# Mutating a nanobody against a HAD family hydrolase

A phenylalanine on one helix marks this site on a betaproteobacterial HAD family hydrolase, flanked by aliphatic and charged residues on neighboring strands and loops. Both the structures and the verdicts on whether a mutation helped or hurt binding came from computation, not measurement.

Target sequence: MATVLKPIRAVVFDVYGTLAEIRDRRAPFKRLLRYAEEQGRKPQADDAALVMAQRGGLPEVAARLGVSLPEALYQLLEADLQAELSSIRLFDDVNGTLATLRDRGLKLALCSNLAEPYAAPIVAQLDRPLDCYAWSFNVGAIKPDPRIYAYVVQQLGCAAEEALFVGDSVEADFAGPTRIGMQARLIERGKPQALQVMTEGLTG

Starting nanobody: EVQLVESGGGLVQAGGSLRLFCAASGFTVSDYYMAWLRQAPGKRREWVALITTDGETVYADSVKDRFTISRDNAKNTVSLQMNSLKPEDTAIYFCARMSRGRFGLWGQGTQVTVSS

Predicted starting complex, target first:
């Protein structure tokens, strides 16, 4: 039987690069990984998951990497982390678009690869809670691992074919979702593309 | 005038290879995400390969490691090298440009038929 598109009942958004930006990029976790390499640790293929598929901030990640942070370096990295967190801003069109979609009866979720400290500043800037937050550090999987997409559609109570994924990464936000049957749209925030354009035609 | 024209389709035996070409006019292919999609008889059109402005590529699982999308900026073309072809690859293949987060401009398509 040919594949039949179902009406969209839910929208799942990537966060950084789609809904929000870090305006003062310091990359403290990347610097921590670099420090670990300088101490003799060989980079691993799953280092992204080590940082983002488990809870914790800089001390917890350092412990998983098997490194001791000198106090001066820890204070520097923590200051960099706090500077980044303070600089997180939603794009201007986010809350308005979410409100419109909610008024149409669509379920709304976030699905993001992130270290745990980066979640709270996003939630704090939303006008209203969403239906689901698929945080990689909570789910235990990072995009494009199918487990994170399966988690979000399960929490939303819909079929994968009824969910639209909107994000900026071709592997994580387009190929990954489409492999499990979701629809997907790619946003490029470096071009004049409004978030509303990505959600045109959705009626709930 | 903005246009995409596919070519290179035909009849090929299973296990064979084929190279499709997409010529673009009216815009520069390297400024857009470009893709190949296909439509088999009785099925919806589905994407098979995508190339970004930075040259990153992604593939549908059904064609991964057998198909290669590439871009020739000097000729303003996108191509699809198809190896180890299977009868289930039989479809009309379309070149597409991504606009507004979705595939918005298509060519007429080129038929690929893979005989067993």
């Amino acid at each position: 039987m040919a594949t039949v598109l179902k009406p969209i009942r839910a929208v799942v958004f990537d966060v950084y690069g789609t809904l929000a930006e870090i305006r003062d990029r310091r990359a403290p976790f990347k610097r921590l990984l670099r420090y670990a390499e300088e101490q003799g640790r060989k980079p691993q293929a799953d280092d992204a998951a080590l940082v983002m598929a488990q809870r914790g901030g800089l001390p917890e990640v350092a412990a998983r990497l098997g490194v001791s942070l000198p106090e001066a370096l820890y204070q520097l990295l923590e200051a960099d982390l706090q500077a980044e967190l303070s600089s997180i801003r939603l794009f201007d069109d986010v809350n308005g678009t979410l409100a419109t979609l909610r008024d149409r009866g669509l379920k709304l979720a976030l699905c993001s690869n992130l270290a745990e400290p980066y979640a709270a500043p996003i939630v704090a800037q939303l006008d209203r809670p969403l239906d689901c937050y698929a945080w990689s550090f909570n789910v235990g999987a990072i995009k494009p691992d199918p487990r994170i997409y399966a988690y979000v559609v399960q929490q939303l109570g819909c079929a994968a074919e009824e969910a639209l994924f909107v994000g900026d990464s071709v592997e994580a936000d387009f190929a990954g979702p489409t492999r499990i049957g979701m629809q997907a749209r790619l946003i490029e925030r470096g071009k004049p593309q409004a978030l509303q354009v990505m959600t045109e035609g959705l009626t709930g | 005038e903005v246009q995409l024209v596919e070519s290179g389709g035909g009849l090929v035996q299973a296990g064979g290879s084929l190279r499709l070409f997409c010529a673009a006019s009216g815009f520069t292919v390297s400024d857009y995400y470009m893709a190949w999609l296909r439509q088999a008889p009785g099925k919806r059109r589905e994407w098979v390969a995508l190339i970004t402005t930075d040259g990153e590529t992604v593939y549908a699982d059904s064609v991964k490691d057998r198909f290669t999308i590439s871009r020739d900026n000097a000729k303003n073309t996108v191509s699809l090298q198809m190896n180890s072809l299977k009868p289930e690859d039989t479809a009309i293949y379309f070149c597409a440009r991504m606009s507004r987060g979705r595939f918005g401009l298509w060519g007429q398509g080129t038929q690929v038929t893979v005989s067993s």

Numbering is sequential along each chain, with no antibody scheme. Target residues discussed here are numbered 168 or above, and all lower numbers belong to the binder.

At the start, the binder's W47 and F103 met the target's F174, while Y33 and CDR2 gathered around V170. CDR3 lay against the strand bearing R185 and L186. Each mutant was compared with the parent sequence, the best design up to that point.

## R102->L

With R102->L, the target was predicted to be held more weakly. This CDR3 arginine had rested against the target's R185, despite their like charges, and hydrogen-bonded to the V197 backbone. Leucine kept only the R185 contact, and the R100–E200 salt bridge, G101–L186 backbone bond and Y33–V170 contact also vanished. Those losses apparently outweighed any relief from repulsion.

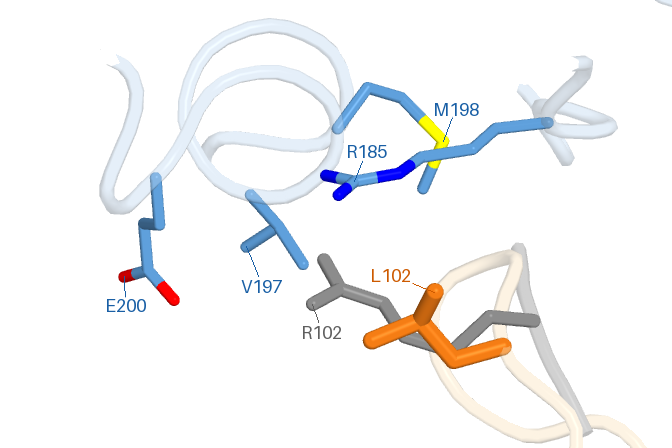
R102->L near R185, V197 and E200, with the old side chain gray, the new one orange and target residues blue. In every panel, a dashed line is a polar contact in that particular model; only those that persist from model to model count as bonds in the text.

## V58->Y

The V58->Y mutant had far lower predicted affinity than the parent sequence. In CDR2, valine had made a compact hydrophobic contact with the target's V170. Tyrosine yielded no reliable binding pose, perhaps because its ring needed too much room.

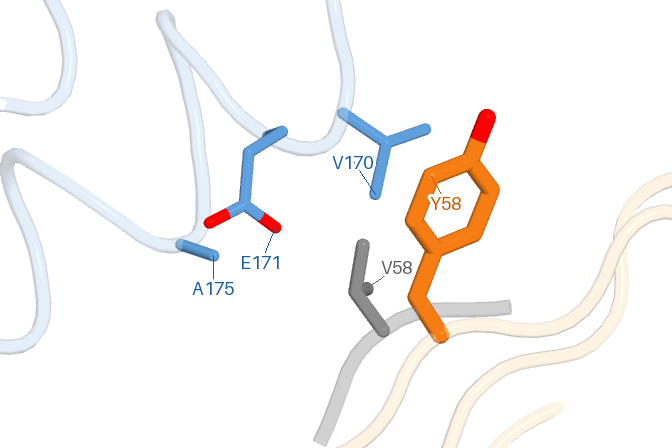
V58->Y beside target V170, E171 and A175.

## E56->R

Following E56->R, the modelled binding was weaker. The CDR2 glutamate had leaned on V170, whereas arginine found no lasting partner. New contacts from Y59 to R179 and from M98 to F174 did not compensate, suggesting that length alone could not replace glutamate.

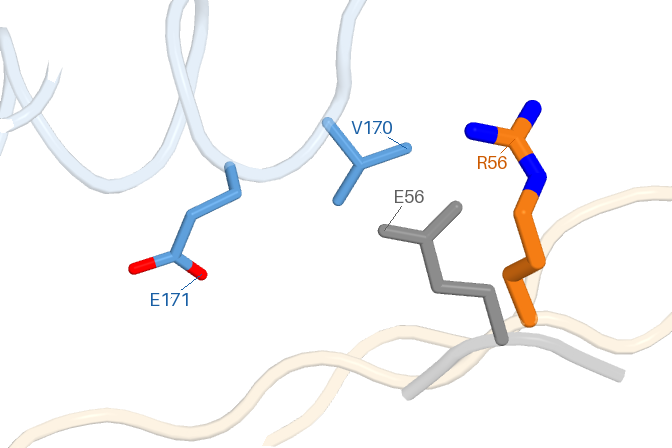
E56->R with target V170 and E171.

## F103->W

Adopting F103->W was expected to loosen the hold on the target. Both rings at this CDR3 position touched F174, but framework residue W47 lost its hydrogen bond to T178. The larger indole may have shifted the fit around that helix.

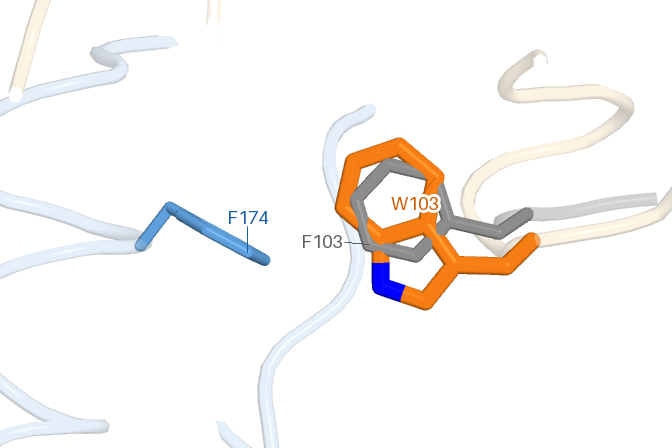
F103->W next to target F174.

## R102->E

For R102->E, computed affinity fell sharply. Glutamate might seem a natural partner for R185, yet arginine's contacts gave way to no credible pose. The target's E200 was also nearby and may have repelled the new acid.

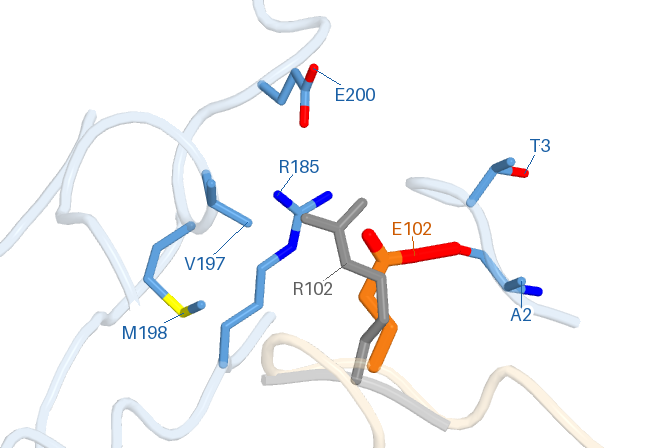
R102->E among target residues including R185, V197 and E200.

## G101->F

After G101->F, the nanobody was predicted to bind much more weakly. This CDR3 glycine had formed a backbone-to-backbone hydrogen bond with L186, and the mutant could not be placed confidently. So close an approach probably left no space for a ring.

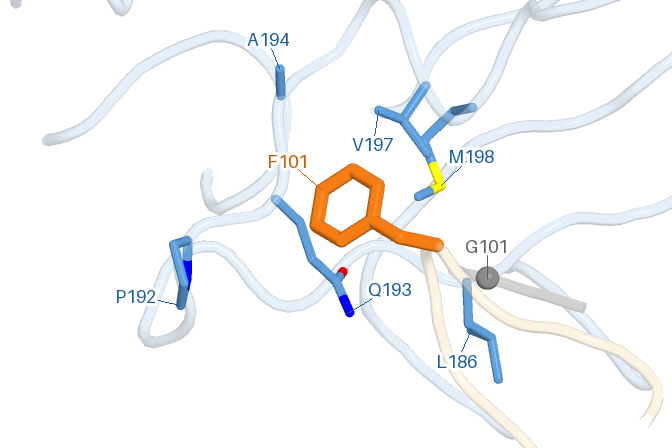
G101->F laid onto the parent's pose, near target L186, V197 and M198.

## E56->D

With E56->D, the modelled grip weakened. Aspartate kept the charge but lost steady contact with V170, probably through its shorter reach. Y59 gained a backbone bond to R179, while the D31–K191 and Y33–E188 contacts disappeared.

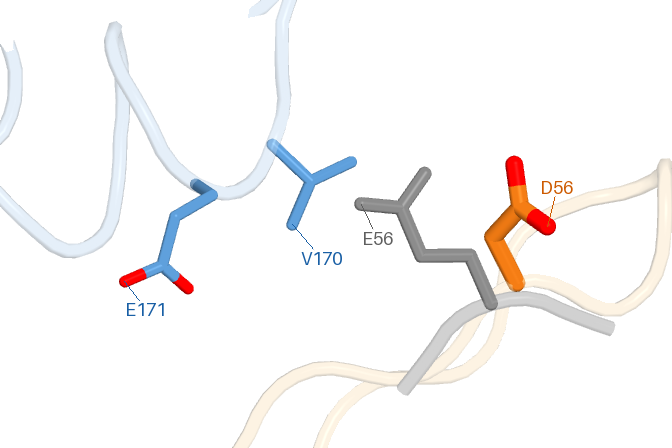
E56->D beside target V170 and E171.

## D31->E/Y33->S/F103->R

The D31->E/Y33->S/F103->R mutant had much lower predicted affinity and no dependable pose. In CDR1, D31 had made a backbone hydrogen bond with K191, and Y33 had covered V170, L186 and E188. Removing that ring and F103's plausibly cost hydrophobic packing, though no single mutation could be blamed.

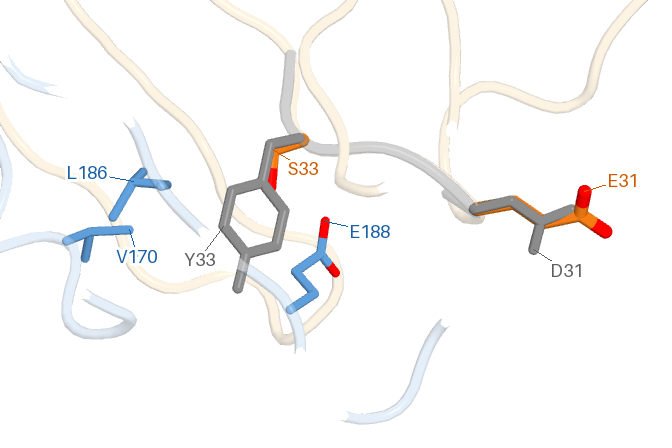
Y33->S and D31->E laid onto the parent's pose, with target V170, L186 and E188.

## Y33->K/Y59->Q/R102->W

Following Y33->K/Y59->Q/R102->W, computed binding was far weaker, again without a trustworthy pose. Y59 in CDR2 had only grazed R179, so disturbing Y33's broad packing or R102's contacts seemed the likelier cause, although their effects could not be separated.

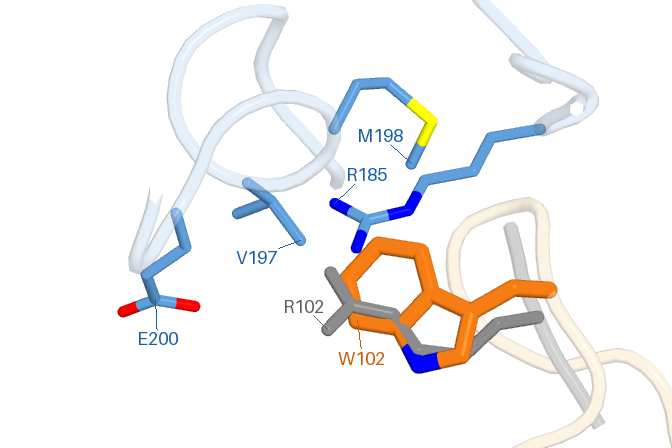
R102->W near target R185, V197, M198 and E200.

## R100->N

With R100->N, the target was predicted to be held more tightly. Asparagine kept this CDR3 position against V197 but gave up the salt bridge to E200, and Y33 slipped off V170. The contacts did not explain the gain, though exposed salt bridges often contribute little. This mutant became the parent sequence.

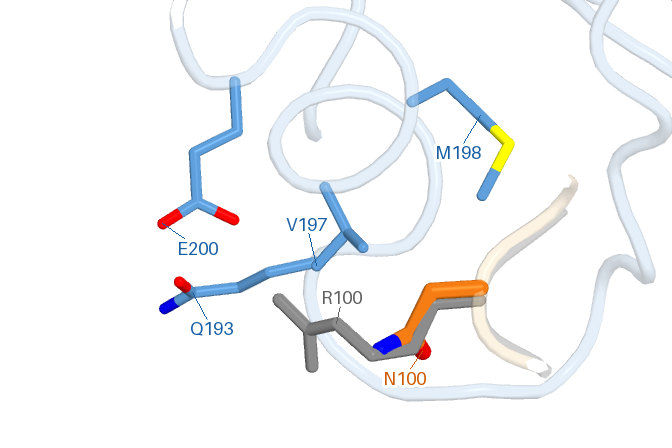
R100->N with target Q193, V197, M198 and E200.

## M98->L

The M98->L mutant fell below the new parent in computed affinity. Methionine and leucine both touched the target's L186 from CDR3. Leucine is branched and less flexible, but the contacts revealed no cause for the decline.

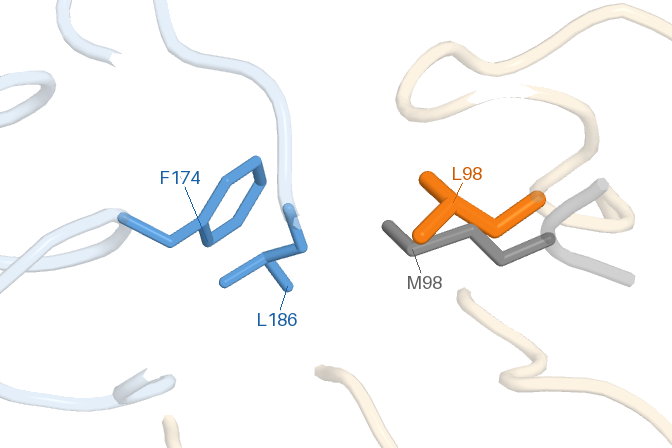
M98->L beside target F174 and L186.

## T52->P/F103->L

After T52->P/F103->L, predicted binding was much weaker. In CDR2, proline pressed on V170 where threonine had only brushed it, and Y33 regained that residue. Leucine still reached F174. However, the W47–T178 and R102–V197 hydrogen bonds and the E56–V170 contact were lost. Either a stiffened loop or the missing aromatic ring could have been responsible.

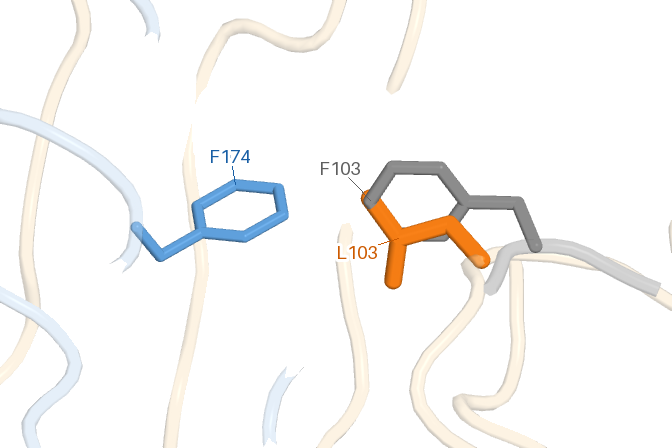
F103->L against target F174.

## Y33->A/R102->W

Adopting Y33->A/R102->W was expected to weaken the hold. Alanine lost tyrosine's contacts with L186 and E188. Tryptophan gave up arginine's bond to V197 and lay against F174, which M98 now also touched. Extra packing there apparently did not repay the losses.

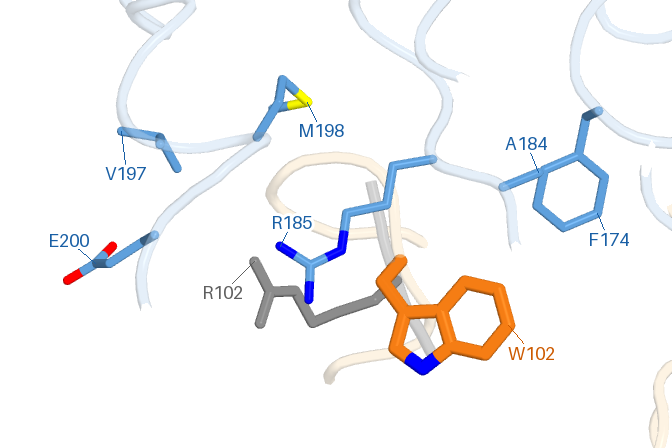
R102->W among target residues including F174, R185 and V197.

## Y33->W/Y59->N

For Y33->W/Y59->N, modelled affinity was far lower and no convincing pose emerged. Tryptophan may have been too bulky for tyrosine's place against L186 and E188, but the change to Y59, at the fringe near R179, could also have contributed.

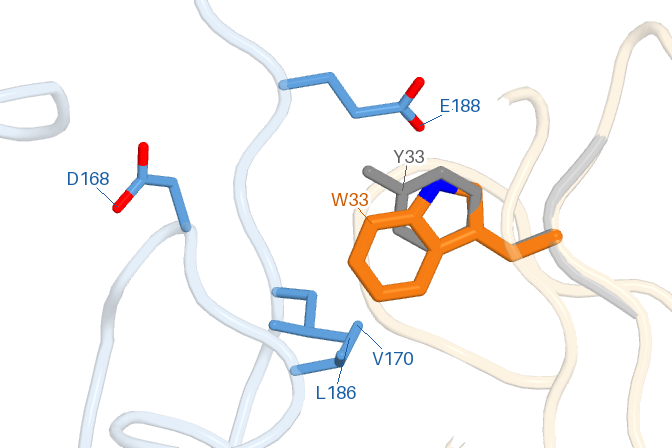
Y33->W laid onto the parent's pose, with target D168, V170, L186 and E188.

## T52->S/V58->A

Following T52->S/V58->A, the nanobody was predicted to bind more strongly. Serine skimmed V170 as threonine had, and alanine kept valine's contacts with V170 and E171. Y33 returned to V170 and gained hydrogen bonds to the D168 and I187 backbones, while the W47–T178 and R102–V197 bonds went.

Trimming CDR2 may have let the target's loop settle closer, consistent with tyrosine's poor showing at 58. Both mutations joined N100 in the parent sequence.

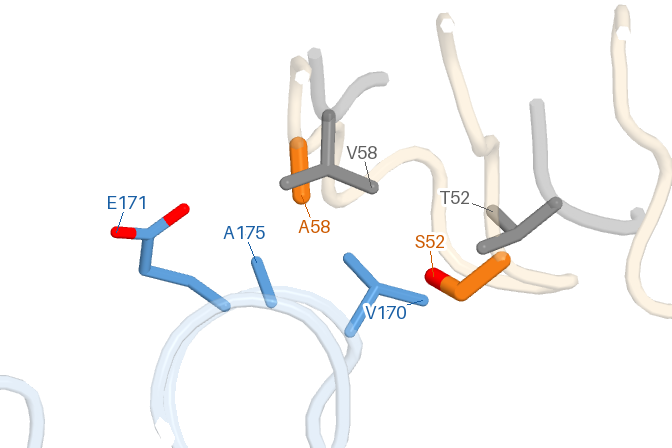
V58->A and T52->S near target V170, E171 and A175.

## M98->L/N100->R/G104->R

The M98->L/N100->R/G104->R mutant had higher computed affinity than its parent. Leucine reached E188 as well as L186, and R100 traded the V197 contact for its original E200 salt bridge. Like the glycine before it, R104 in CDR3 made no persistent contact. Y32 gained K191 and F103 gained L186, while the Y33–I187 bond and W47–T178 contact lapsed.

Leucine at 98 and arginine at 100 had each been the poorer option earlier, so the reshaped CDR2 or R104 may have changed their value. All three mutations were carried forward.

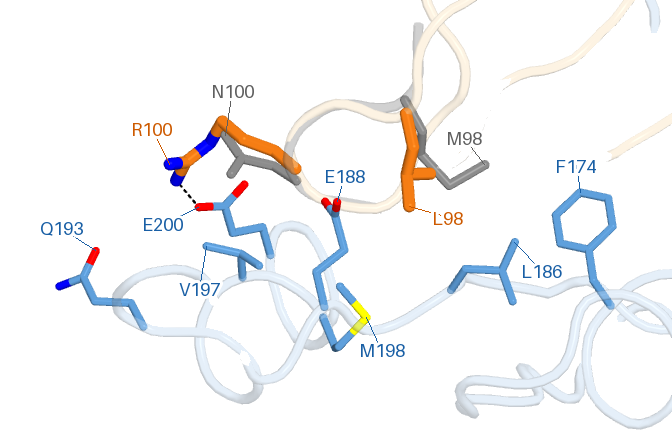
N100->R and M98->L with target residues including L186, E188 and E200.

## G101->V

With G101->V, the target was predicted to be held less tightly. Glycine by now sat only lightly against R185, L186 and M198, whereas valine packed against R185, V197 and M198. More contact did not help, and the earlier phenylalanine result likewise suggested that this loop needed glycine's small size or flexibility.

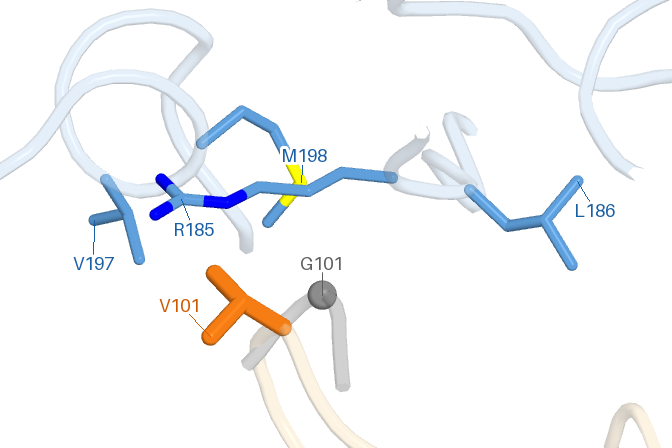
G101->V beside target R185, L186, V197 and M198.

## D31->Y/Y33->F/E56->Q

For D31->Y/Y33->F/E56->Q, predicted affinity dropped steeply. Position 31 kept its backbone bond to K191. Phenylalanine still covered V170, L186 and E188 but, lacking a hydroxyl, lost the bond to D168. In this parent, E56 had hydrogen-bonded to S169 and the V170 and E171 backbones, whereas glutamine scarcely reached V170.

G101 regained its L186 bond, but the lost polar contacts at 33 and 56 probably mattered more, in unknown proportions.

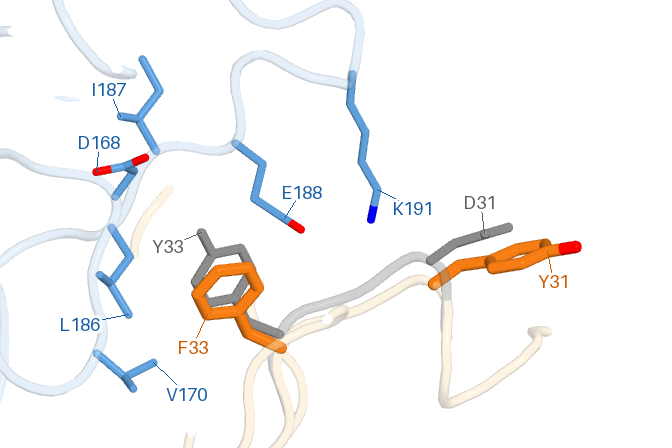
Y33->F and D31->Y with target residues including D168, V170, E188 and K191.

## What the target wants from a binder

The best design carried T52->S/V58->A/M98->L/G104->R, with position 100 back at arginine. It was predicted to bind far better than the start, through a confidently modelled interface.

Final nanobody: EVQLVESGGGLVQAGGSLRLFCAASGFTVSDYYMAWLRQAPGKRREWVALISTDGETAYADSVKDRFTISRDNAKNTVSLQMNSLKPEDTAIYFCARLSRGRFRLWGQGTQVTVSS

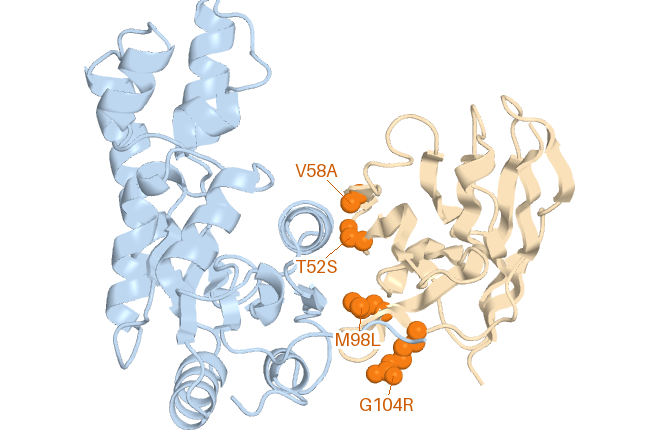
The final complex, with the target pale blue, the binder pale orange and side chains differing from the start as orange spheres.

The predictions favored hydrophobic cover for the target's F174, V170 and L186. The binder's W47, L50 and F103 surrounded F174, with phenylalanine preferred to tryptophan at 103, while L98 and F103 met L186. Y33 spanned V170 and L186 and bonded to the D168 backbone. Every mutant replacing it fared worse, though it was never changed alone.

Around the target's S169–E171 loop, the models favored glutamate at 56, with both its reach and its hydrogen-bonding carboxylate, and the small pair S52 and A58. Glycine was preferred at 101 and arginine at 102, despite the nearby R185. The D61–R179 salt bridge and D31–K191 backbone bond were present in both the starting and final designs, but their value was not isolated. Preferences at 98 and 100 depended on the surrounding sequence.

The predictions argued against bulk at 58 or 101, against losing the tyrosine at 33 or glutamate at 56, and against placing an acid at 102 simply because a target arginine lay beside it.